Reading a minibinder's interface with UC8_55180

The target is the bacterial UPF0235 protein UC8_55180, or possibly one domain of it: MDIVLNQDDILFYVRVAPKAKKPAVGGKHDGALKVAVSEPPDQGKANAAVVRAVAKRLGLRRADVEIVSGLTSRRKRVRLRNVNAAEVQTQLQQLADDA

The starting binder is a helical miniprotein of 84 residues: SEEERFERYLEYLDRLAEAGIITVRDFLVYMARGIERLKDPELRRKFERMLRNLFRSEYASKYGSEEGAEEEYQRMLREARRNQ

Predicted starting complex, target first:
């Protein structure tokens, strides 16, 4: 999984699966952490759902999770702010390895 | 089609943001300007809804309220119209 550490920030890719029956975070697709959301792929609502799902799964505030690229793509780059980089990197790798 | 061309334009803007050439705010401003050039009113309404949702997703937590976020969204739209 492609993870970039920048002091107290972590950047990584997510692959969004829209129209899921229930939200989920786990597994990987092409180096990106899979994030399933119930929102449709159009209309821009999926991004808020991705932020909520990632924040909830990692125990972070939504204000510390942001999408920095891929606003209209299923592959999005996410920044986590103000995190313990080593601990969160381990969590992300474990989530990506869960099928 | 006009819709397909606009979707390709948004993909291009996403690649520029990925490369660090534009910011997320630049993306939203450019999208707003592009929407103004769409000829089909149904497409304009569709992408205006999308733009609002994208803006809210990025900035809602920063403005502390839905009313504050809406005011900033409208300010961004006015800025886009002035060709800043």
């Amino acid at each position: 999984m492609d993870i970039v550490l920048n002091q107290d920030d972590i950047l990584f890719y997510v692959r969004v699966a829209p129209k899921a029956k229930k939200p989920a975070v786990g597994g990987k697709h092409d180096g990106a952490l899979k994030v399933a959301v119930s929102e449709p792929p159009d209309q821009g609502k999926a991004n808020a759902a991705v932020v909520r799902a990632v924040a909830k799964r990692l125990g972070l505030r939504r204000a510390d999770v942001e999408i920095v690229s891929g606003l209209t793509s299923r592959r999005k780059r996410v920044r986590l702010r103000n995190v313990n980089a080593a601990e969160v990197q381990t969590q992300l790798q474990q989530l990506a390895d869960d099928a | 089609s006009e819709e397909e061309r606009f979707e390709r334009y948004l993909e291009y803007l996403d690649r520029l943001a990925e490369a660090g050439i534009i910011t997320v705010r630049d993306f939203l401003v450019y999208m707003a300007r592009g929407i103004e050039r769409l000829k089909d009113p149904e497409l304009r309404r569709k992408f205006e809804r999308m733009l609002r949702n994208l803006f809210r997703s990025e900035y809602a937590s920063k403005y502390g309220s839905e009313e504050g976020a809406e005011e900033e969204y409208q300010r961004m739209l006015r800025e886009a119209r002035r060709n800043q």

The site takes in the target's G70–T72 loop, nearby strand residues including Y13 and S69, and a helix carrying Q43, G44 and A48. The binder's first helix meets the loop and strands, its second lies against target L71, and its third runs along the target helix. Every structure and binding outcome here comes from computation, and none has been measured. Each mutant is built on the current lead, the best binder so far, and compared with it.

Q: What happens if the binder takes E to Y at position 18, in its first helix, and V to T at position 24, in its second?

A: Predicted binding is greatly reduced. E18 hydrogen-bonds to target Y13 and S69, and V24 rests on target V68 and L71. The mutant cannot be placed reliably, so either the bulky ring or the hydroxyl facing a greasy patch might be responsible.

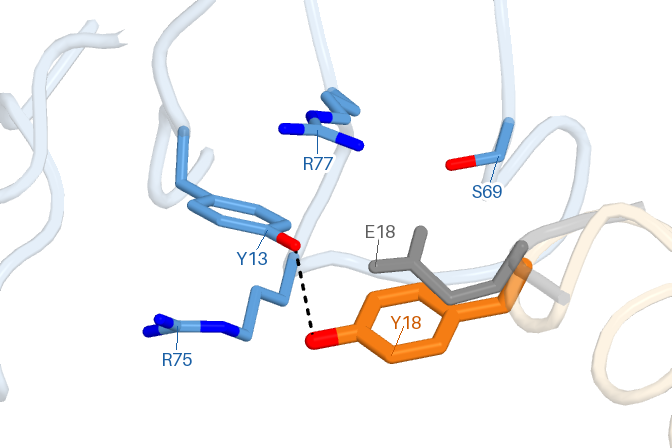
E to Y at position 18, with the old side chain gray, the new one orange, and target Y13, S69, R75 and R77 blue. Dashes in these pictures mark polar contacts in a single prediction; the description keeps to bonds found in a majority of the models.

Q: How does D to E at position 14, in the first helix, fare?

A: It is expected to hurt. Both acids hydrogen-bond to the backbone of target G70, L71 and T72, and to the T72 side chain. Elsewhere, binder L28 gains target L71, but binder L10 leaves target T72 and binder S57 loses its bond to target A48. The longer side chain may keep its grip by nudging the binder aside.

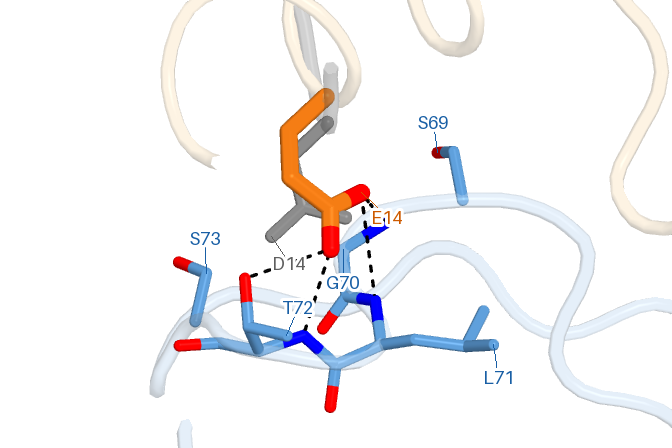
D to E at position 14, beside target G70, L71 and T72.

Q: What about L to R at position 54, in the third helix?

A: Predicted binding falls sharply. L54 sits against target G44 and L71, bridging helix and loop. No dependable arrangement emerges with arginine, whose long, charged side chain probably suits this nonpolar contact poorly.

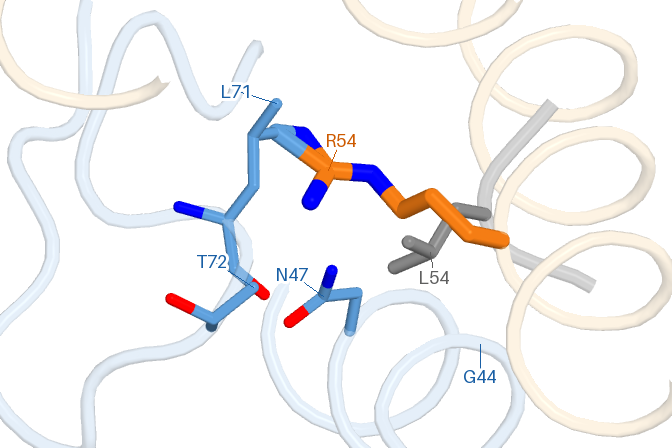
L to R at position 54, with target G44, N47, L71 and T72.

Q: Next door, what does N to S at position 53 do?

A: Predicted binding is improved, and this mutant becomes the current lead. Asparagine lies across target Q43, G44 and K45, bonding to the Q43 backbone. Serine instead hydrogen-bonds to target D42 and the G44 backbone. Binder S57 also gains a bond to that backbone, while binder A17 and L54 meet target S69 and Q43, respectively. Some contacts with target L71 and T72 go, but the smaller residue seems to let the helices settle together.

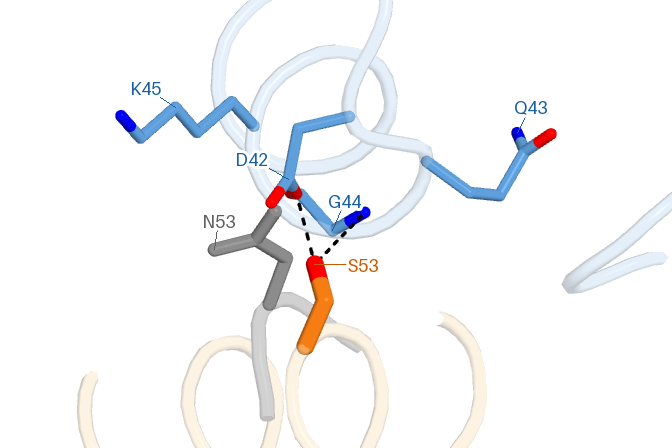
N to S at position 53, facing target D42, Q43, G44 and K45.

Q: Suppose D to E at position 14 comes with E to W at position 18?

A: The pair is expected to hurt badly. In the current lead, D14 bonds to the target G70 backbone and E18 to target Y13. The mutant's placement is uncertain. E14 is already unfavorable in the starting binder, and tryptophan's share cannot be separated.

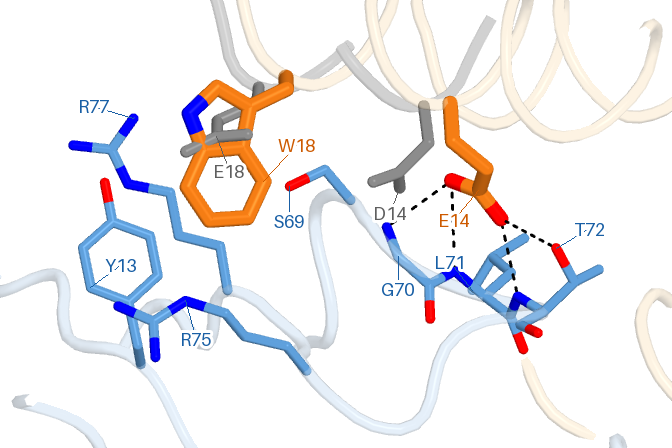
D to E at position 14 and E to W at position 18, near target Y13, G70 and T72.

Q: In the second helix, what follows from L to W at position 28?

A: Predicted binding is much reduced. Leucine only grazes target L71, yet with tryptophan no convincing complex forms in the model. That light contact does not explain the loss, though the large ring might crowd the interface or the binder's own fold.

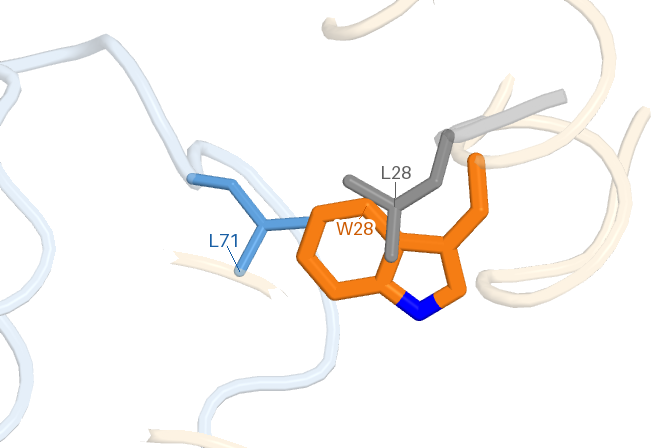
L to W at position 28, next to target L71.

Q: How does the binder respond to S to K at position 53?

A: Predicted binding drops steeply. Lysine forms a salt bridge with target D42 but gives up serine's hydrogen bonds to D42 and the target G44 backbone, and binder A17 leaves target S69. A close fit apparently matters more here than pairing charges.

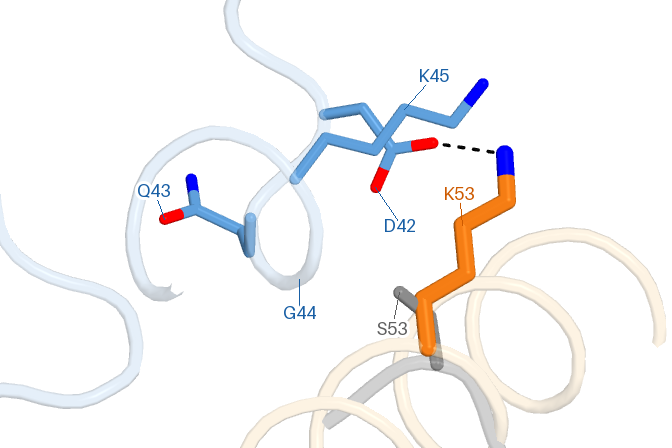
S to K at position 53, with target D42, Q43, G44 and K45.

Q: One turn along the third helix, what of S to I at position 57?

A: This is expected to hurt greatly. Serine nestles against target G44 and bonds to its backbone, whereas isoleucine leans on target A48. Binder S53 loses its own bond to target G44 too, suggesting that the branched side chain props the helices apart.

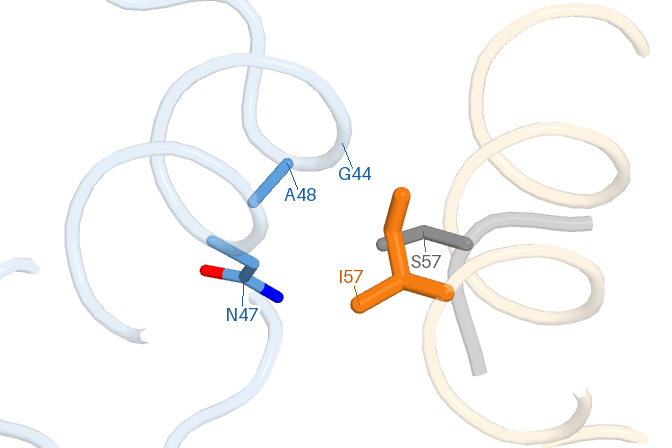
S to I at position 57, opposite target G44, N47 and A48.

Q: Another turn along, what does S to N at position 61 bring?

A: It is expected to help, and N61 joins S53 in the current lead. Serine only skims target R62, A63 and V65. Asparagine hydrogen-bonds to the backbone of target V65, so its extra reach plausibly anchors this part of the helix to the strand.

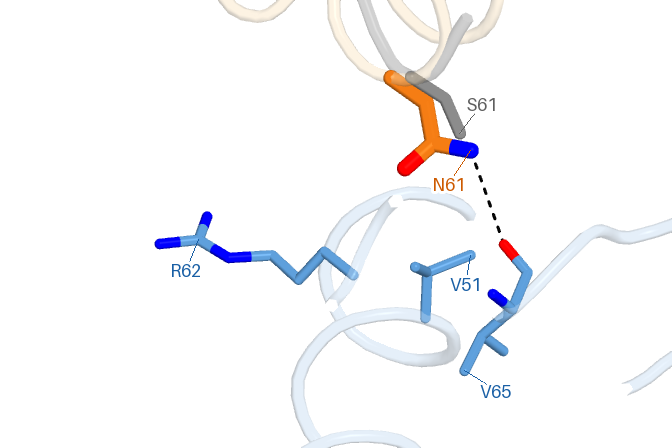
S to N at position 61, near target V51, R62 and V65.

Q: What if D to G at position 14 is combined with S to L at position 57?

A: Predicted binding is severely reduced, and the binder has no trustworthy placement. The substitutions remove the side chains that bond to the backbone of target G70 and G44, respectively. Either loss could contribute.

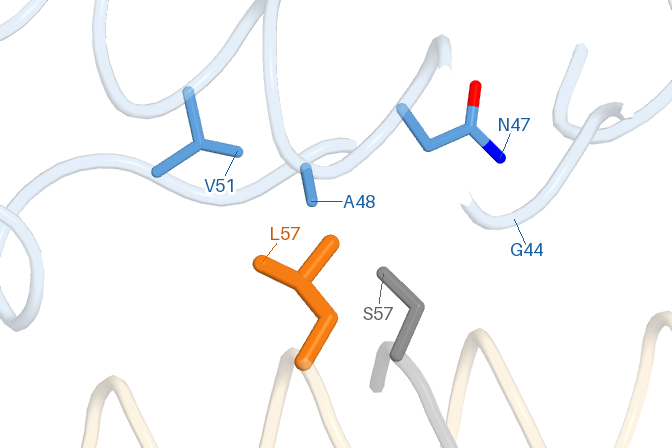
S to L at position 57, with target G44, N47, A48 and V51.

Q: And E to L at position 18 with L to M at position 54?

A: Together they are expected to hurt a great deal. L18 touches target Y13, S69 and R77 but cannot make glutamate's hydrogen bond to Y13. M54 keeps leucine's contacts with target Q43 and L71 and adds target T72. The wider contact may not repay the lost bond or methionine's flexibility, but neither substitution is isolated.

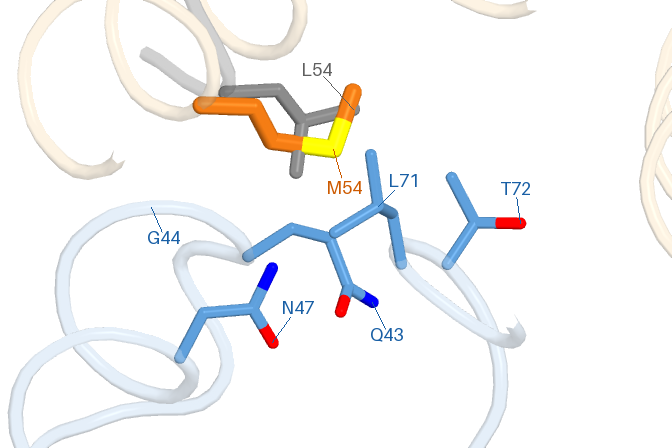
L to M at position 54, among target Q43, L71 and T72.

Q: How does L to Q at position 54 turn out?

A: Predicted binding is far weaker. Glutamine keeps target L71, trades target Q43 for G44 and N47, and hydrogen-bonds to N47. Meanwhile binder N61 loses its bond to target V65, and binder E58 approaches the like-charged target E66. A polar group here seems to shift the helix unfavorably.

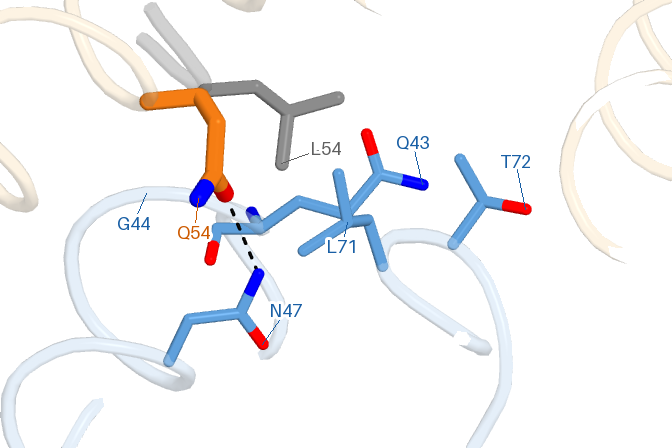
L to Q at position 54, with target Q43, G44, N47 and L71.

Q: What is the effect of N to D at position 61?

A: It reduces predicted binding markedly. Aspartate forms a salt bridge with target R62 in place of the bond to the target V65 backbone. Binder D14 and S57 actually gain backbone bonds, so the contacts explain this only partly. Asparagine's ability to donate a hydrogen bond may be what is missed.

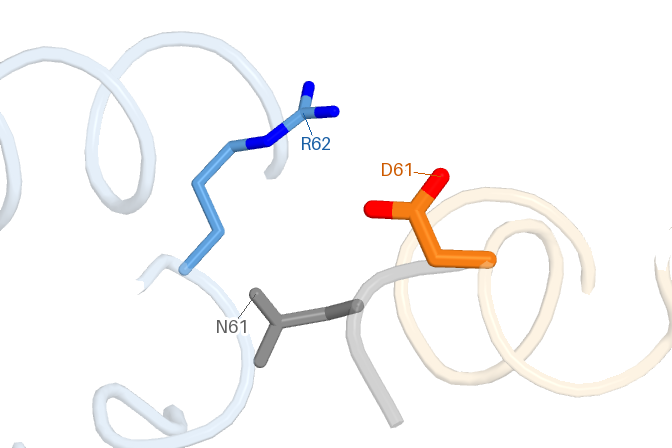
N to D at position 61 beside target R62, with the old binder laid onto the new pose.

Q: What comes of S to N at position 53 together with N to R at position 61?

A: Predicted binding is essentially unchanged, and the current lead stays. N53 returns to the target Q43 backbone, and binder positions 53 and 57 lose their bonds to target G44. R61 swaps the bond to target V65 for one to the target A63 backbone and lies along target V51 and E66. Arginine may offset the loss of serine, though it is not tested alone.

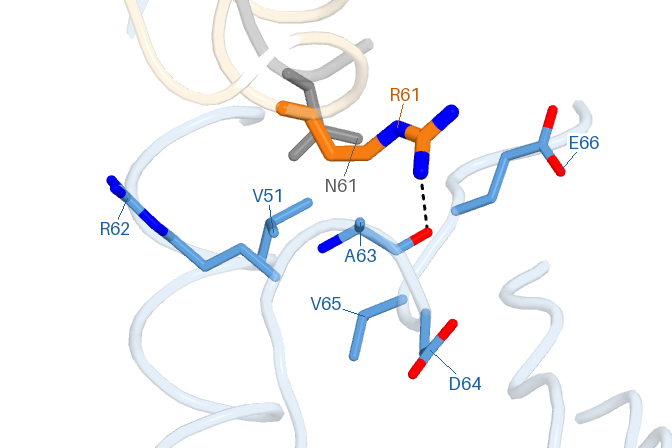
N to R at position 61, with target V51, A63, V65 and E66.

Q: How about E to R at position 18 plus S to F at position 53?

A: Expected binding is strongly reduced, with no reliable model of the complex. Arginine reverses the charge facing target Y13, and phenylalanine puts a ring where serine bonds to target D42 and G44. Both are plausible causes.

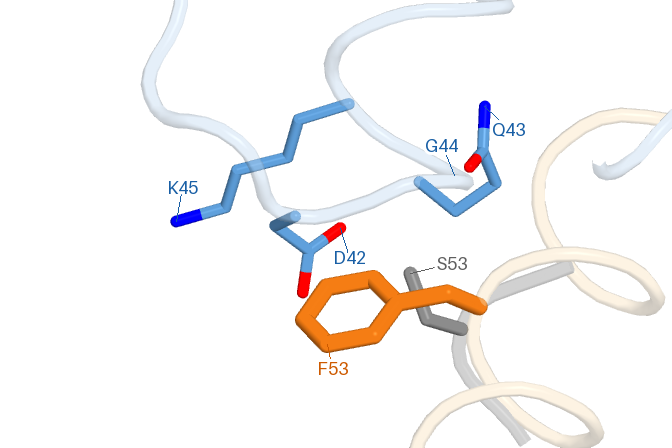
S to F at position 53 near target D42 through K45, with the mutant laid onto the earlier design's pose.

Q: Where does L to H at position 54 leave the binder?

A: Predicted binding is heavily reduced. Histidine touches target Q43 and G44 and hydrogen-bonds to target N47, but loses leucine's contact with target L71. As with glutamine, a bond to N47 appears to be a poor exchange for leucine's nonpolar fit.

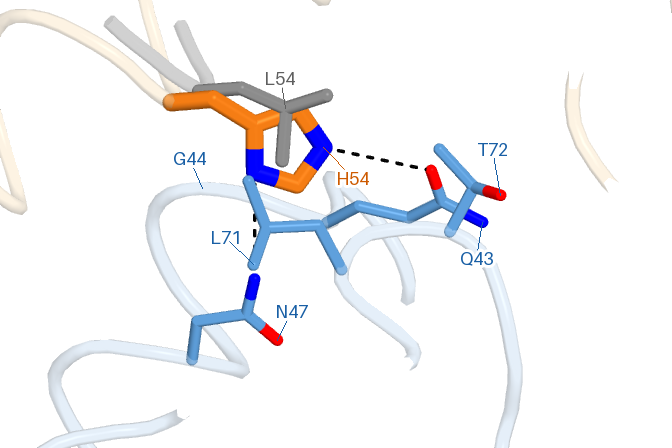
L to H at position 54, among target Q43, G44, N47 and L71.

Q: What happens with E to D at position 18 and, in the third helix, E to V at position 58?

A: Predicted binding improves, and both enter the current lead. D18 keeps the packing and hydrogen bond with target Y13 and adds a bond to target S69. E58 only brushes target I67 and L71, and V58 makes no lasting contact. The gain could come from the shorter acid's fit, from removing a negative charge that can approach target E66, or from both.

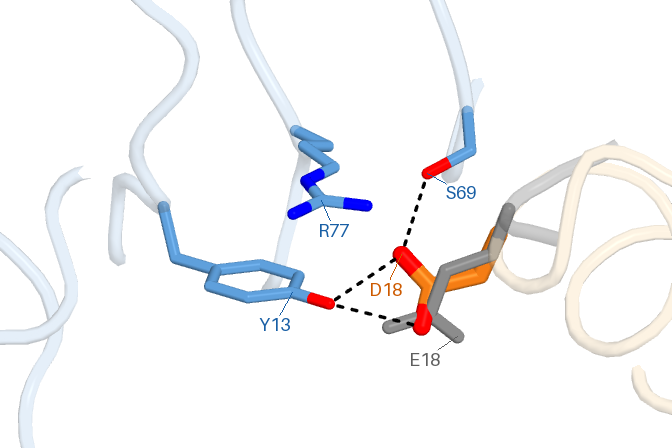
E to D at position 18, with target Y13, S69 and R77.

Q: In the first helix, what do L to F at position 10 and D to Y at position 14 do?

A: They are expected to hurt severely. L10 has only glancing contact with target T72, while D14 bonds to T72 and the target G70 backbone. The mutant's position is unresolved, but paired rings may crowd the loop while removing the acid that holds it.

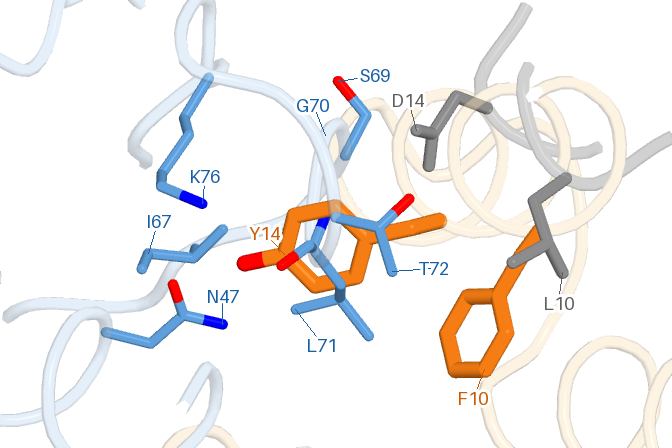
L to F at position 10 and D to Y at position 14 near target G70, L71 and T72, with the mutant laid onto the earlier design's pose.

Q: What results from F to L at position 27, in the second helix, with N to L at position 61?

A: Predicted binding is greatly reduced. F27 covers target L71 and T72, whereas the smaller leucine scarcely reaches L71. L61 rests on target V51 but cannot bond to the target V65 backbone. The cost could lie at either position.

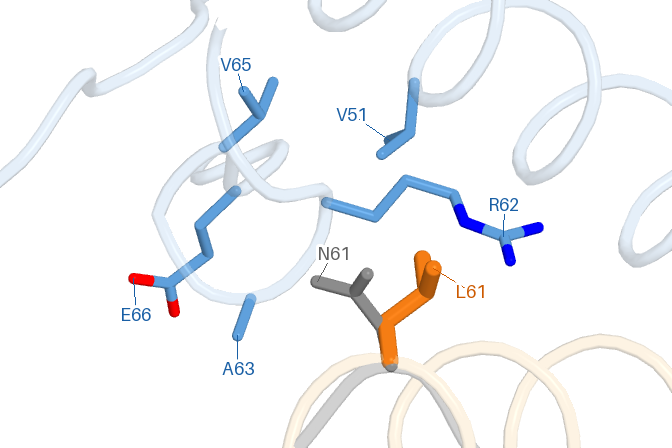
N to L at position 61, near target V51, R62 and V65.

The best design overall carries N to S at position 53, S to N at position 61, E to D at position 18 and E to V at position 58. Its interface is modelled with confidence, and its predicted binding is greatly improved over the start.

Its sequence is: SEEERFERYLEYLDRLADAGIITVRDFLVYMARGIERLKDPELRRKFERMLRSLFRSVYANKYGSEEGAEEEYQRMLREARRNQ

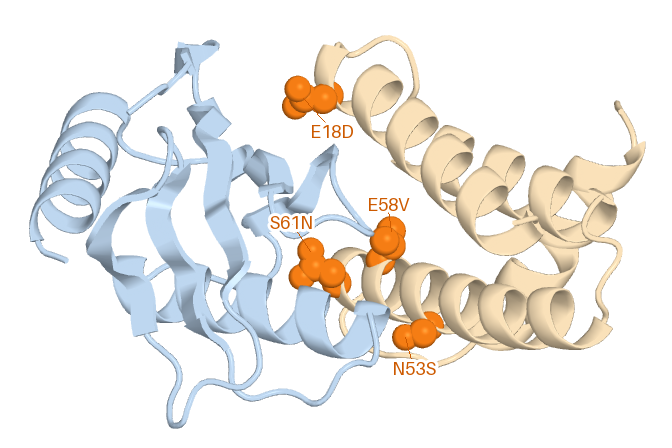
The whole final complex, with the target pale blue, the binder pale orange and the side chains that differ from the start as orange spheres.

For this target, the predictions favor short polar side chains, often aimed at its backbone. Binder D14 holds target G70 and T72, binder S53 and S57 approach target G44, and binder N61 reaches target V65. An acid at binder position 18 suits target Y13, with aspartate favored when accompanied by valine at 58. Nonpolar contact centers on target L71, met by binder F27, L28 and L54.

The predictions disfavor lengthening the acid at 14, adding bulk at 28, 53 or 57, and putting polar or charged residues at 54. They also argue against trading backbone hydrogen bonds at 53 or 61 for salt bridges with target D42 or R62.